A binding site that mixes oily side chains with charged ones poses a problem of balance. A partner has to cover the nonpolar surface, but any charge it buries along the way needs a polar companion to make up for the water it loses. The site here belongs to ABC-three component system middle component 7, from Eubacteriales, and the partner is a helical minibinder of 71 residues. All the structures and effects below are predictions from a model, with no experiment behind them.

The target sequence, which may be one domain of the protein: MRFPSKLFHYKETVIYDCNIIMEHLEDEMTILDLYMVCIKKCNGIQSFFDALDLLYAIKKINYNYTTRRISNAKGNNL

The starting binder: MRELIKLIISSLKDFVENLDKYDEEFYFAVYKEMANLLGIEVEPPPPSLSLEERRRYYEKQVNDVFDAYFH

Co-folded model of the target and the binder:
């Protein structure tokens, strides 16, 4: 994970992409649809998936491998 | 990072399995970008193929990607 501490502005960070994802995530979405709504604001597809990986690791999103839908983990802290 | 690879492959499978539901010309660009993250360059199927022929075309690509990572 890259830390936003040196040559990068906030909007060039993975953390920014995490915020973009959480702003655009509605109900349950495929990753394809989520990327399409985020594409103009995110820092490219590599950063988008790095952000998804982080959000998943800290339990902000869920992913169902059977339905292939990503969802907000609202009220599912713990 | 294996979990990230699984997530990307799952998304590729989603496109293929639901080809009838996606605007194929529009979403192929995203499919190609995801495949490129896994080191695979892909080309669009011939435009004359039927839906099922295009699905099999994409299935071969996804299977090749999966085999490259998981055998």

The binder meets the target mainly with two helices. The first runs past target Phe49, Asp53, Tyr63 and Arg68, while the second lies against target Leu32, Tyr35, Met36 and Ile45. Each step makes two mutations in the binder and is compared with the reference, the best design up to that point.

The first step is S10D/M34F, and computed binding goes down. Binder Ser10 hydrogen-bonds to target Tyr63 and Arg68; aspartate keeps the Tyr63 bond but only rests against the arginine, and loses touch with target Tyr65. On the second helix, Phe34 keeps the methionine's contacts with target Leu32 and Phe49 and adds Ile31, Tyr35 and Ile45, while binder Glu33 loses Ile45. Either mutation could be responsible, and the starting design remains the reference.

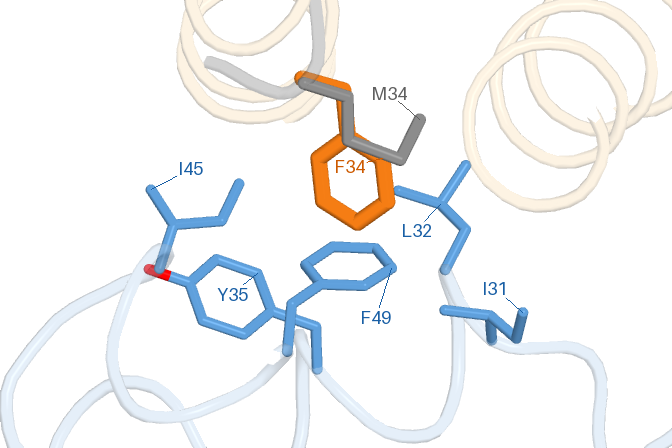
M34F among target Ile31, Leu32, Tyr35, Ile45 and Phe49, with the old side chain in gray, the new one in orange and target residues in blue. These views use one predicted model apiece and draw its polar contacts as dashes; some don't hold up in repeat predictions, and the text doesn't count them.

D14E/L37M is strongly disfavored by the calculation. In the reference, binder Asp14 sits against target Thr30, and Leu37 covers target Ile45, Gln46 and Phe49. Both replacements are longer and more flexible, which may spoil a close fit, but the model cannot place this variant reliably, so there are no new contacts to inspect.

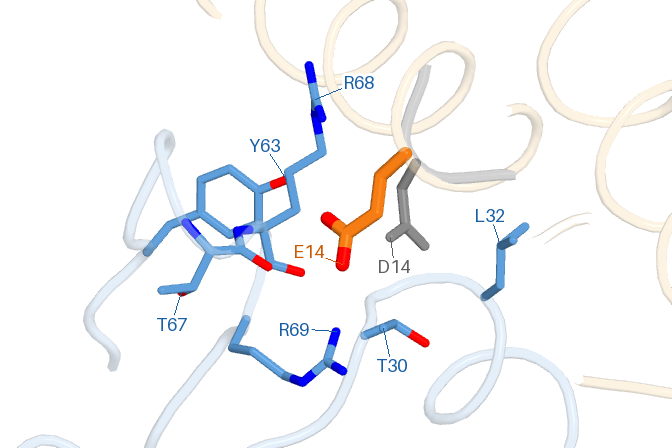
D14E laid onto the earlier design's pose, near target Thr30, Leu32, Tyr63 and Arg68.

For S10D/S11G, the predicted effect is large and negative. Binder Ser11 only grazes target Ile31 and Leu32, so little direct contact is at stake there. Glycine does tend to destabilize helices, however, and it could loosen the turn that presents position 10 to target Tyr63 and Arg68. With no trustworthy binding arrangement for the variant, that remains a guess.

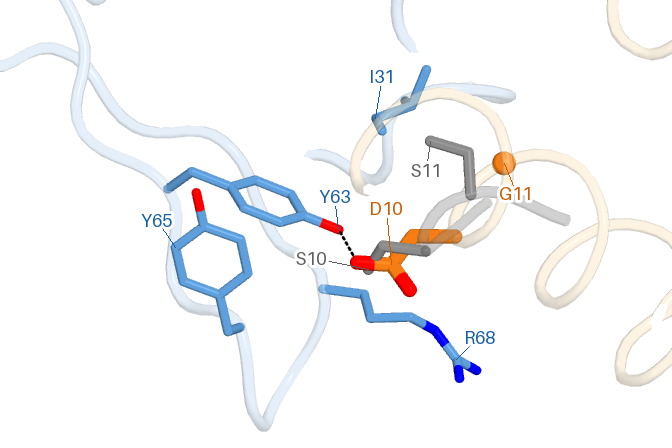
S10D/S11G with target Ile31, Tyr63, Tyr65 and Arg68.

Next comes L7W/E17L, and computed binding drops sharply. Binder Leu7 lies against target Ile31 and Tyr63, and Glu17 forms a salt bridge with target Arg68. Leucine cannot supply that charge pairing, and tryptophan's double ring may be too much for the space at position 7. The complex becomes too uncertain to tell these possibilities apart.

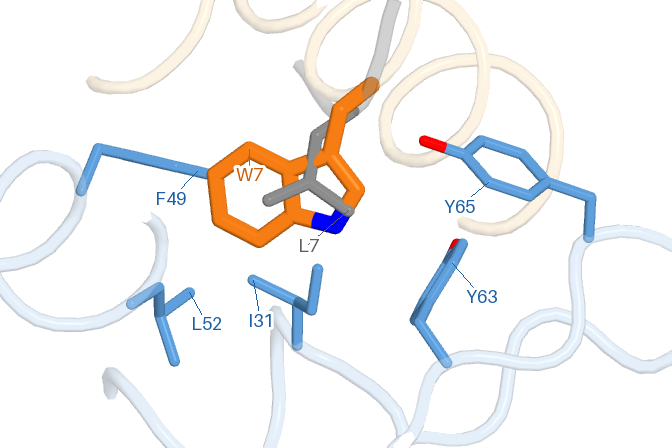
L7W laid onto the earlier design's pose, among target Ile31, Phe49, Leu52, Tyr63 and Tyr65.

The calculation weighs heavily against E33V/L37F. The original binder residues both touch target Ile45, with Leu37 extending to Gln46 and Phe49. Valine is shorter than glutamate and less suited to a helix, while phenylalanine puts a rigid ring where a branched side chain fits. Making the surface more hydrophobic is evidently not enough, and the model finds no convincing way to dock it.

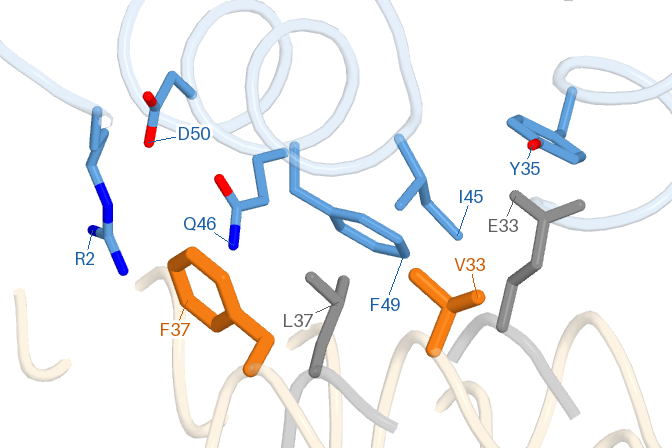
E33V/L37F beside target Tyr35, Ile45, Gln46 and Phe49.

With F15A/E17F, the predicted effect is strongly negative, and the binder's placement is unreliable. Binder Phe15 only brushes target Leu32, but a large ring may also support the binder's own fold, a job alanine would do poorly. Phenylalanine at 17 gives up the salt bridge to target Arg68, as leucine did.

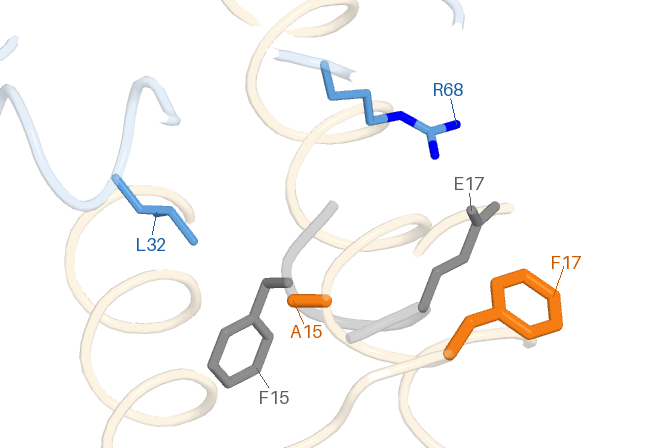
F15A/E17F laid onto the earlier design's pose, with target Leu32 and Arg68.

With E3R/L7F, computed binding goes up. Binder Glu3 hardly reaches target Tyr65, whereas Arg3 forms a salt bridge with target Asp53 and lies against Tyr56. Phe7 keeps the leucine's contacts with target Ile31 and Tyr63 and extends to Phe49, Leu52, Asp53 and Tyr56. A single flat ring seems to fill this largely nonpolar hollow, with the arginine answering the charge at its edge.

Further along the helix, binder Asp14 gains a salt bridge to target Arg68, while Ser10 gives up several contacts and retains its hydrogen bond to target Tyr63. Both mutations look useful, though their shares cannot be separated. They are carried forward in the new reference.

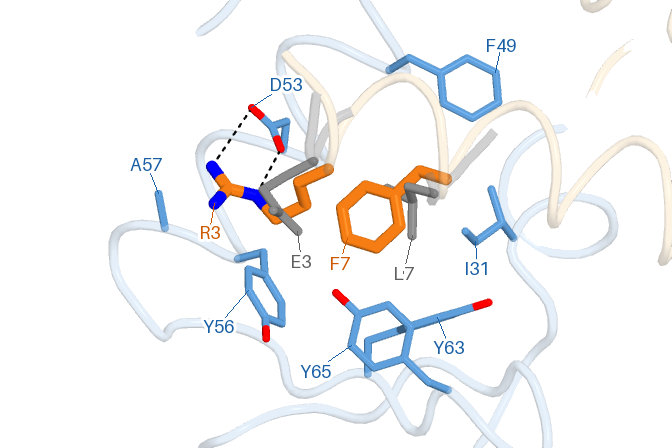
E3R/L7F with target Ile31, Phe49, Asp53, Tyr56 and Tyr63.

M34F/P47S is disfavored by a wide computed margin. Binder Met34 now touches target Ile45 and Phe49, and phenylalanine adds Leu32 and Tyr35. Neighboring binder Glu33 trades its contact with Ile45 for a hydrogen bond to Tyr35, hinting that the ring shifts the second helix. Position 47, in a binder loop, makes no lasting contact with the target as either residue, although removing a proline could loosen that loop.

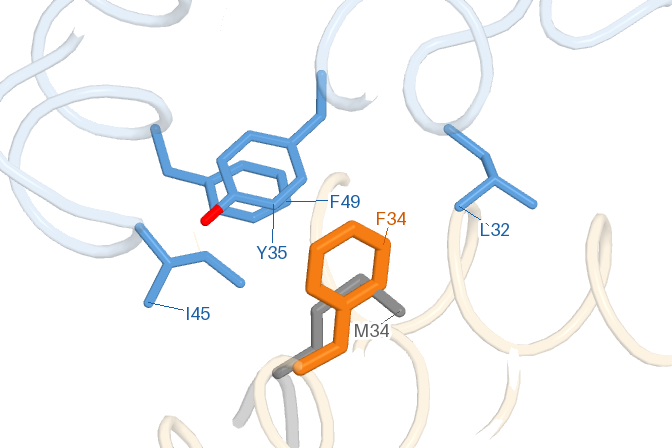
M34F beside target Leu32, Tyr35, Ile45 and Phe49.

Y31F/M34F brings a steep fall in computed binding. Binder Tyr31 has no persistent contact with the target, so losing its hydroxyl would presumably matter within the binder, if at all. It accompanies the ring at 34, which replaces the methionine lying on target Ile45 and Phe49. No dependable complex emerges to show what changes.

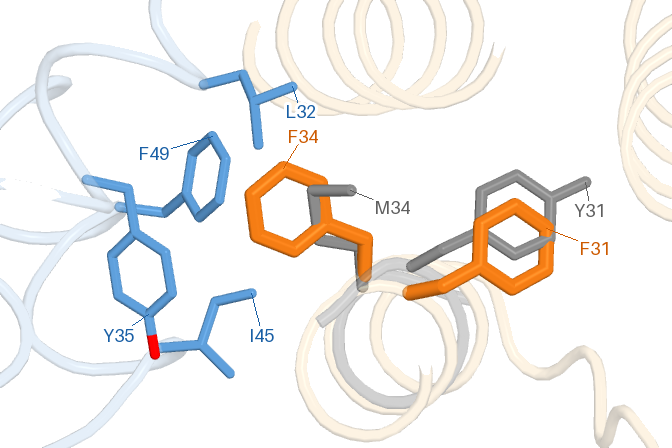
Y31F/M34F with target Leu32, Tyr35, Ile45 and Phe49.

The predicted effect of I8L/K13R is strongly negative. Binder Ile8 rests on target Phe49, and Lys13 just skims target Arg68. Leucine moves the side chain's branch point, and arginine keeps a positive charge near another positive charge. Both mutations are conservative, and the old contacts do not explain why the model can no longer settle on a placement.

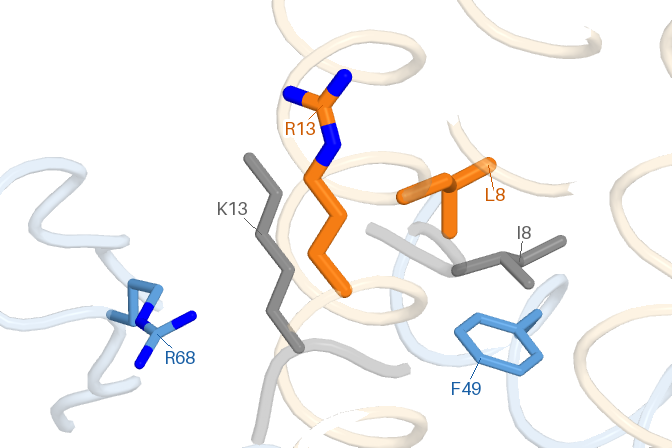
I8L/K13R with target Phe49 and Arg68.

R3F/Y27Q sends computed binding well below the reference. Phe3 still lies against target Tyr56, but the salt bridge to Asp53 is gone, and new backbone hydrogen bonds from binder Met1 and Leu4 to that aspartate apparently do not compensate. On the second helix, binder Tyr27 covers target Leu32 and Met36, which glutamine scarcely reaches. The pair thus removes both a charge match and a nonpolar cover, and either loss could matter.

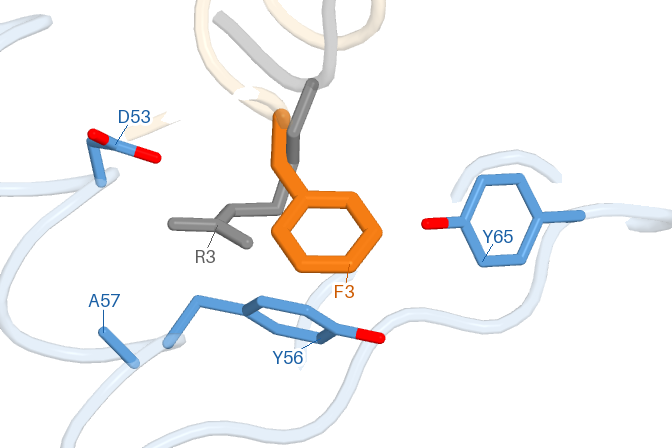
R3F near target Asp53, Tyr56, Ala57 and Tyr65.

The calculation strongly disfavors F7N/F15W. Small, polar asparagine is an unlikely substitute for binder Phe7 in the hollow lined by target Ile31, Phe49, Leu52, Tyr56 and Tyr63. Tryptophan meanwhile adds bulk at binder position 15, on the fringe of target Leu32. Losing the ring at 7 is the more obvious explanation, but the variant's position is too doubtful to confirm it.

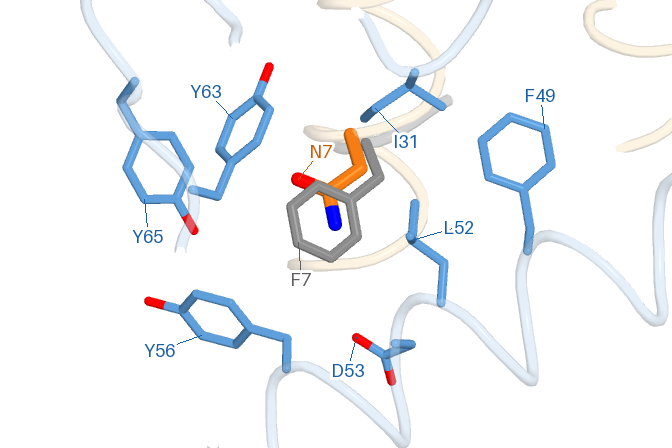
F7N laid onto the earlier design's pose, among target Ile31, Phe49, Leu52, Tyr56 and Tyr63.

For F15M/E17K, computed binding falls a long way. Lysine reverses the charge of binder Glu17, so attraction to target Arg68 would be expected to become repulsion, and again no reliable complex forms. Leucine, phenylalanine and lysine at 17 all fit the idea that an acid is needed there. Each arrives with another mutation, however, here the replacement of the binder ring near target Leu32.

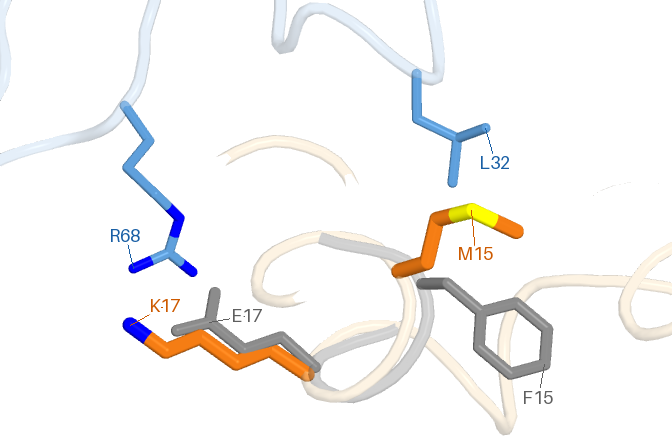
F15M/E17K laid onto the earlier design's pose, with target Leu32 and Arg68.

S10T/E33S has a large negative predicted effect. Threonine keeps the hydroxyl that binder Ser10 uses to bond with target Tyr63, but adds a methyl group close to the helix backbone. Serine at 33 lacks the length that lets glutamate lie against target Ile45. Crowding at one site or a gap at the other is plausible, though the model offers no firm arrangement to check.

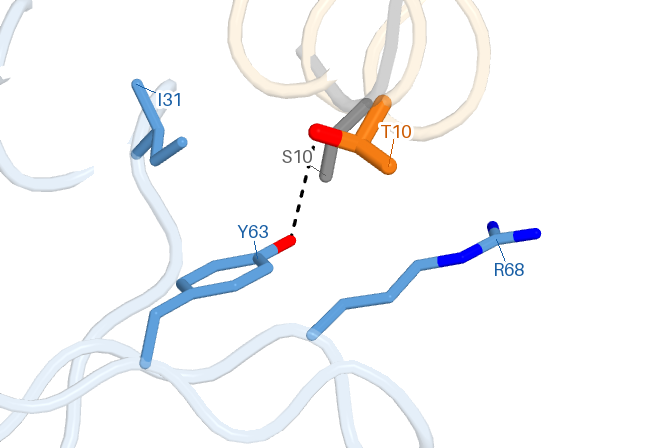
S10T beside target Ile31, Tyr63 and Arg68.

S10D/E17D is favored by the calculation. Binder Asp10 preserves the hydrogen bond to target Tyr63 and also leans against Arg68, while the shorter Asp17 keeps its salt bridge to that arginine. Binder Lys6 picks up target Tyr65, and Asp14 loses touch with target Leu32.

Positions 10, 14 and 17 fall on successive turns of one helix face, so the binder now offers target Arg68 a row of acids, a plausible source of the gain. The earlier losses with S10D involve different companion mutations and a different reference, so they do not show that aspartate itself is unsuitable. Neither mutation can take sole credit here, and both join the reference.

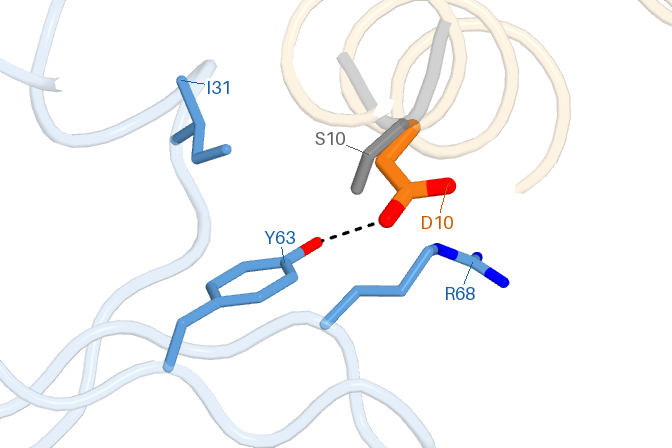
S10D beside target Ile31, Tyr63 and Arg68.

With K6R/M34F, computed binding goes down sharply. Arginine at binder position 6 touches target Tyr65 just as lysine does. Phe34 adds target Tyr35 to the methionine's contacts, and binder Glu33 again leaves Ile45 to bond with Tyr35. On the first helix, binder Leu4 loses target Asp53, suggesting that the disturbance spreads across the interface.

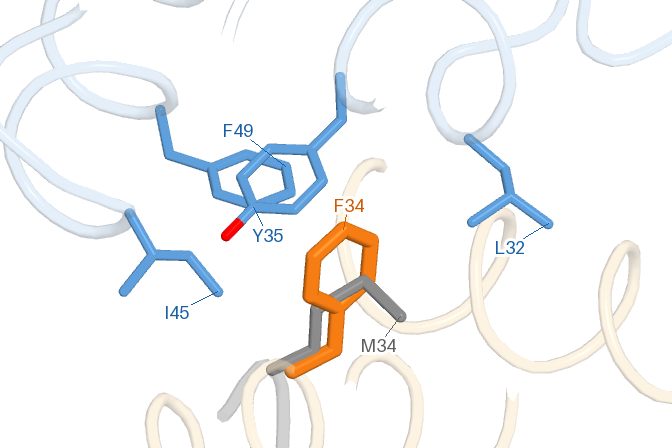
M34F with target Leu32, Tyr35, Ile45 and Phe49.

The predicted effect of D23S/M34F is heavily negative. Binder position 23 is a loop residue with no consistent target contact before or after. Phe34 reaches target Leu32 and Tyr35, and binder Glu33 bonds to that tyrosine. However, binder Tyr22 loses both its contact with target Leu32 and its hydrogen bond to Asp33, and binder Leu4 parts from target Asp53.

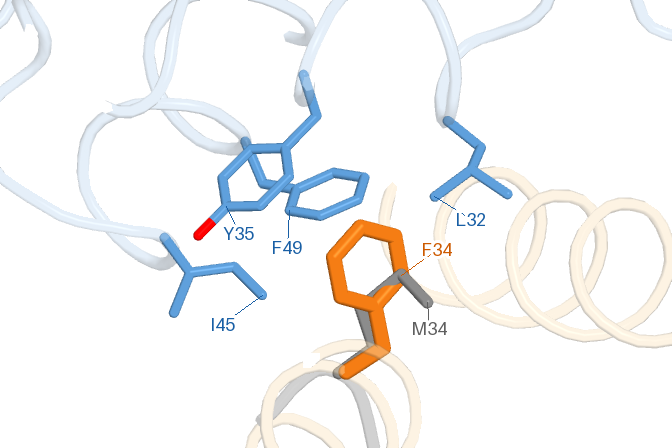
M34F among target Leu32, Tyr35, Ile45 and Phe49.

M34F/V65I is strongly disfavored by the calculation. Binder position 65, on the third helix, has no regular contact with the target as valine or isoleucine. The ring at 34 again adds target Leu32 and Tyr35, and binder Asp14 settles against target Arg68. Against that, binder Leu4 and Glu33 lose target Asp53 and Ile45, respectively.

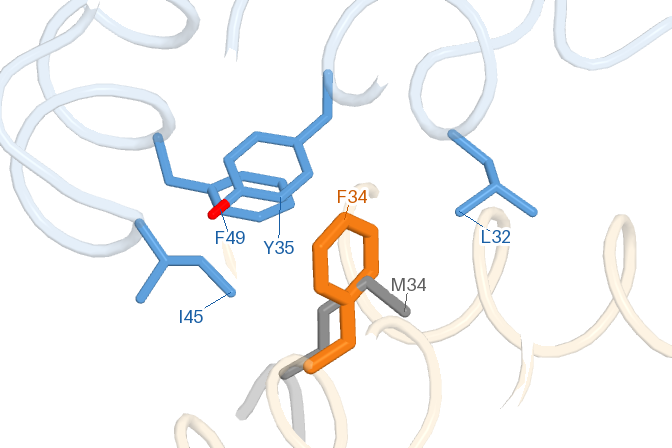
M34F next to target Leu32, Tyr35, Ile45 and Phe49.

After E25K/M34F, computed binding is far lower. The charge reversal at binder position 25 makes no stable contact with the target, while Phe34 spreads onto target Leu32 and Tyr35 and binder Tyr22 loses Leu32. M34F is never tried alone, but it loses with every partner, including several that sit away from the interface. The likeliest reading is that flexible methionine adapts to this surface, whereas the rigid ring gains contacts by displacing its neighbors.

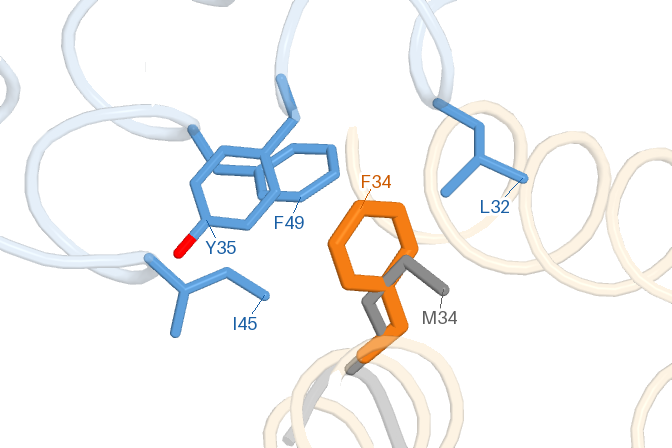
M34F against target Leu32, Tyr35, Ile45 and Phe49.

The best design overall carries E3R/L7F/S10D/E17D. Its computed binding is far better than that of the starting binder, and its interface is modelled with confidence.

The final binder: MRRLIKFIIDSLKDFVDNLDKYDEEFYFAVYKEMANLLGIEVEPPPPSLSLEERRRYYEKQVNDVFDAYFH

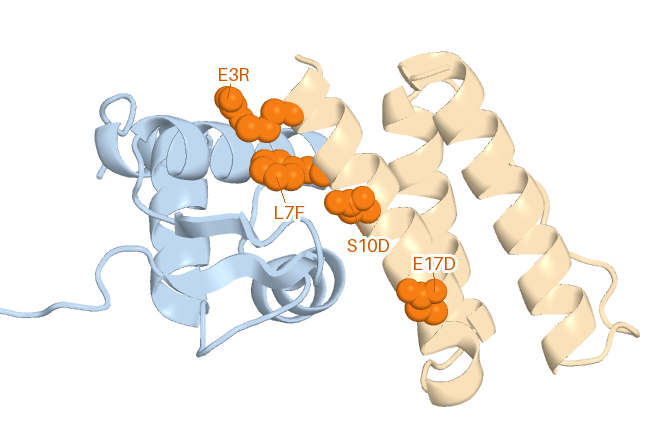
The whole final complex, with the target in pale blue, the binder in pale orange and the side chains that differ from the start as orange spheres.

For this target, the predictions favor a first helix with a positive end, an aromatic anchor and an acidic stretch. Binder Arg3 pairs with target Asp53, and Phe7 fills the hollow among target Ile31, Phe49, Leu52, Tyr56 and Tyr63, with binder Leu4 and Ile8 also covering Phe49. Binder Asp10 bonds to target Tyr63 and joins Asp14 and Asp17 around target Arg68.

On the second helix and the loop before it, the predictions favor keeping the existing fit. Binder Tyr22, Phe26 and Tyr27 give aromatic cover to target Leu32 and Met36, and binder Val30 meets target Tyr35 and Met36. The long side chain of binder Glu33 lies on target Ile45, and binder Met34 and Leu37 cover target Ile45 and Phe49.

The clearest thing to avoid is phenylalanine at binder position 34, despite its extra contacts. More tentatively, since every mutation comes in a pair, the predictions argue against removing the positive charge at 3 or the acid at 17, putting tryptophan or a small polar residue at 7, placing glycine within the first helix, or replacing Phe15 and Leu37.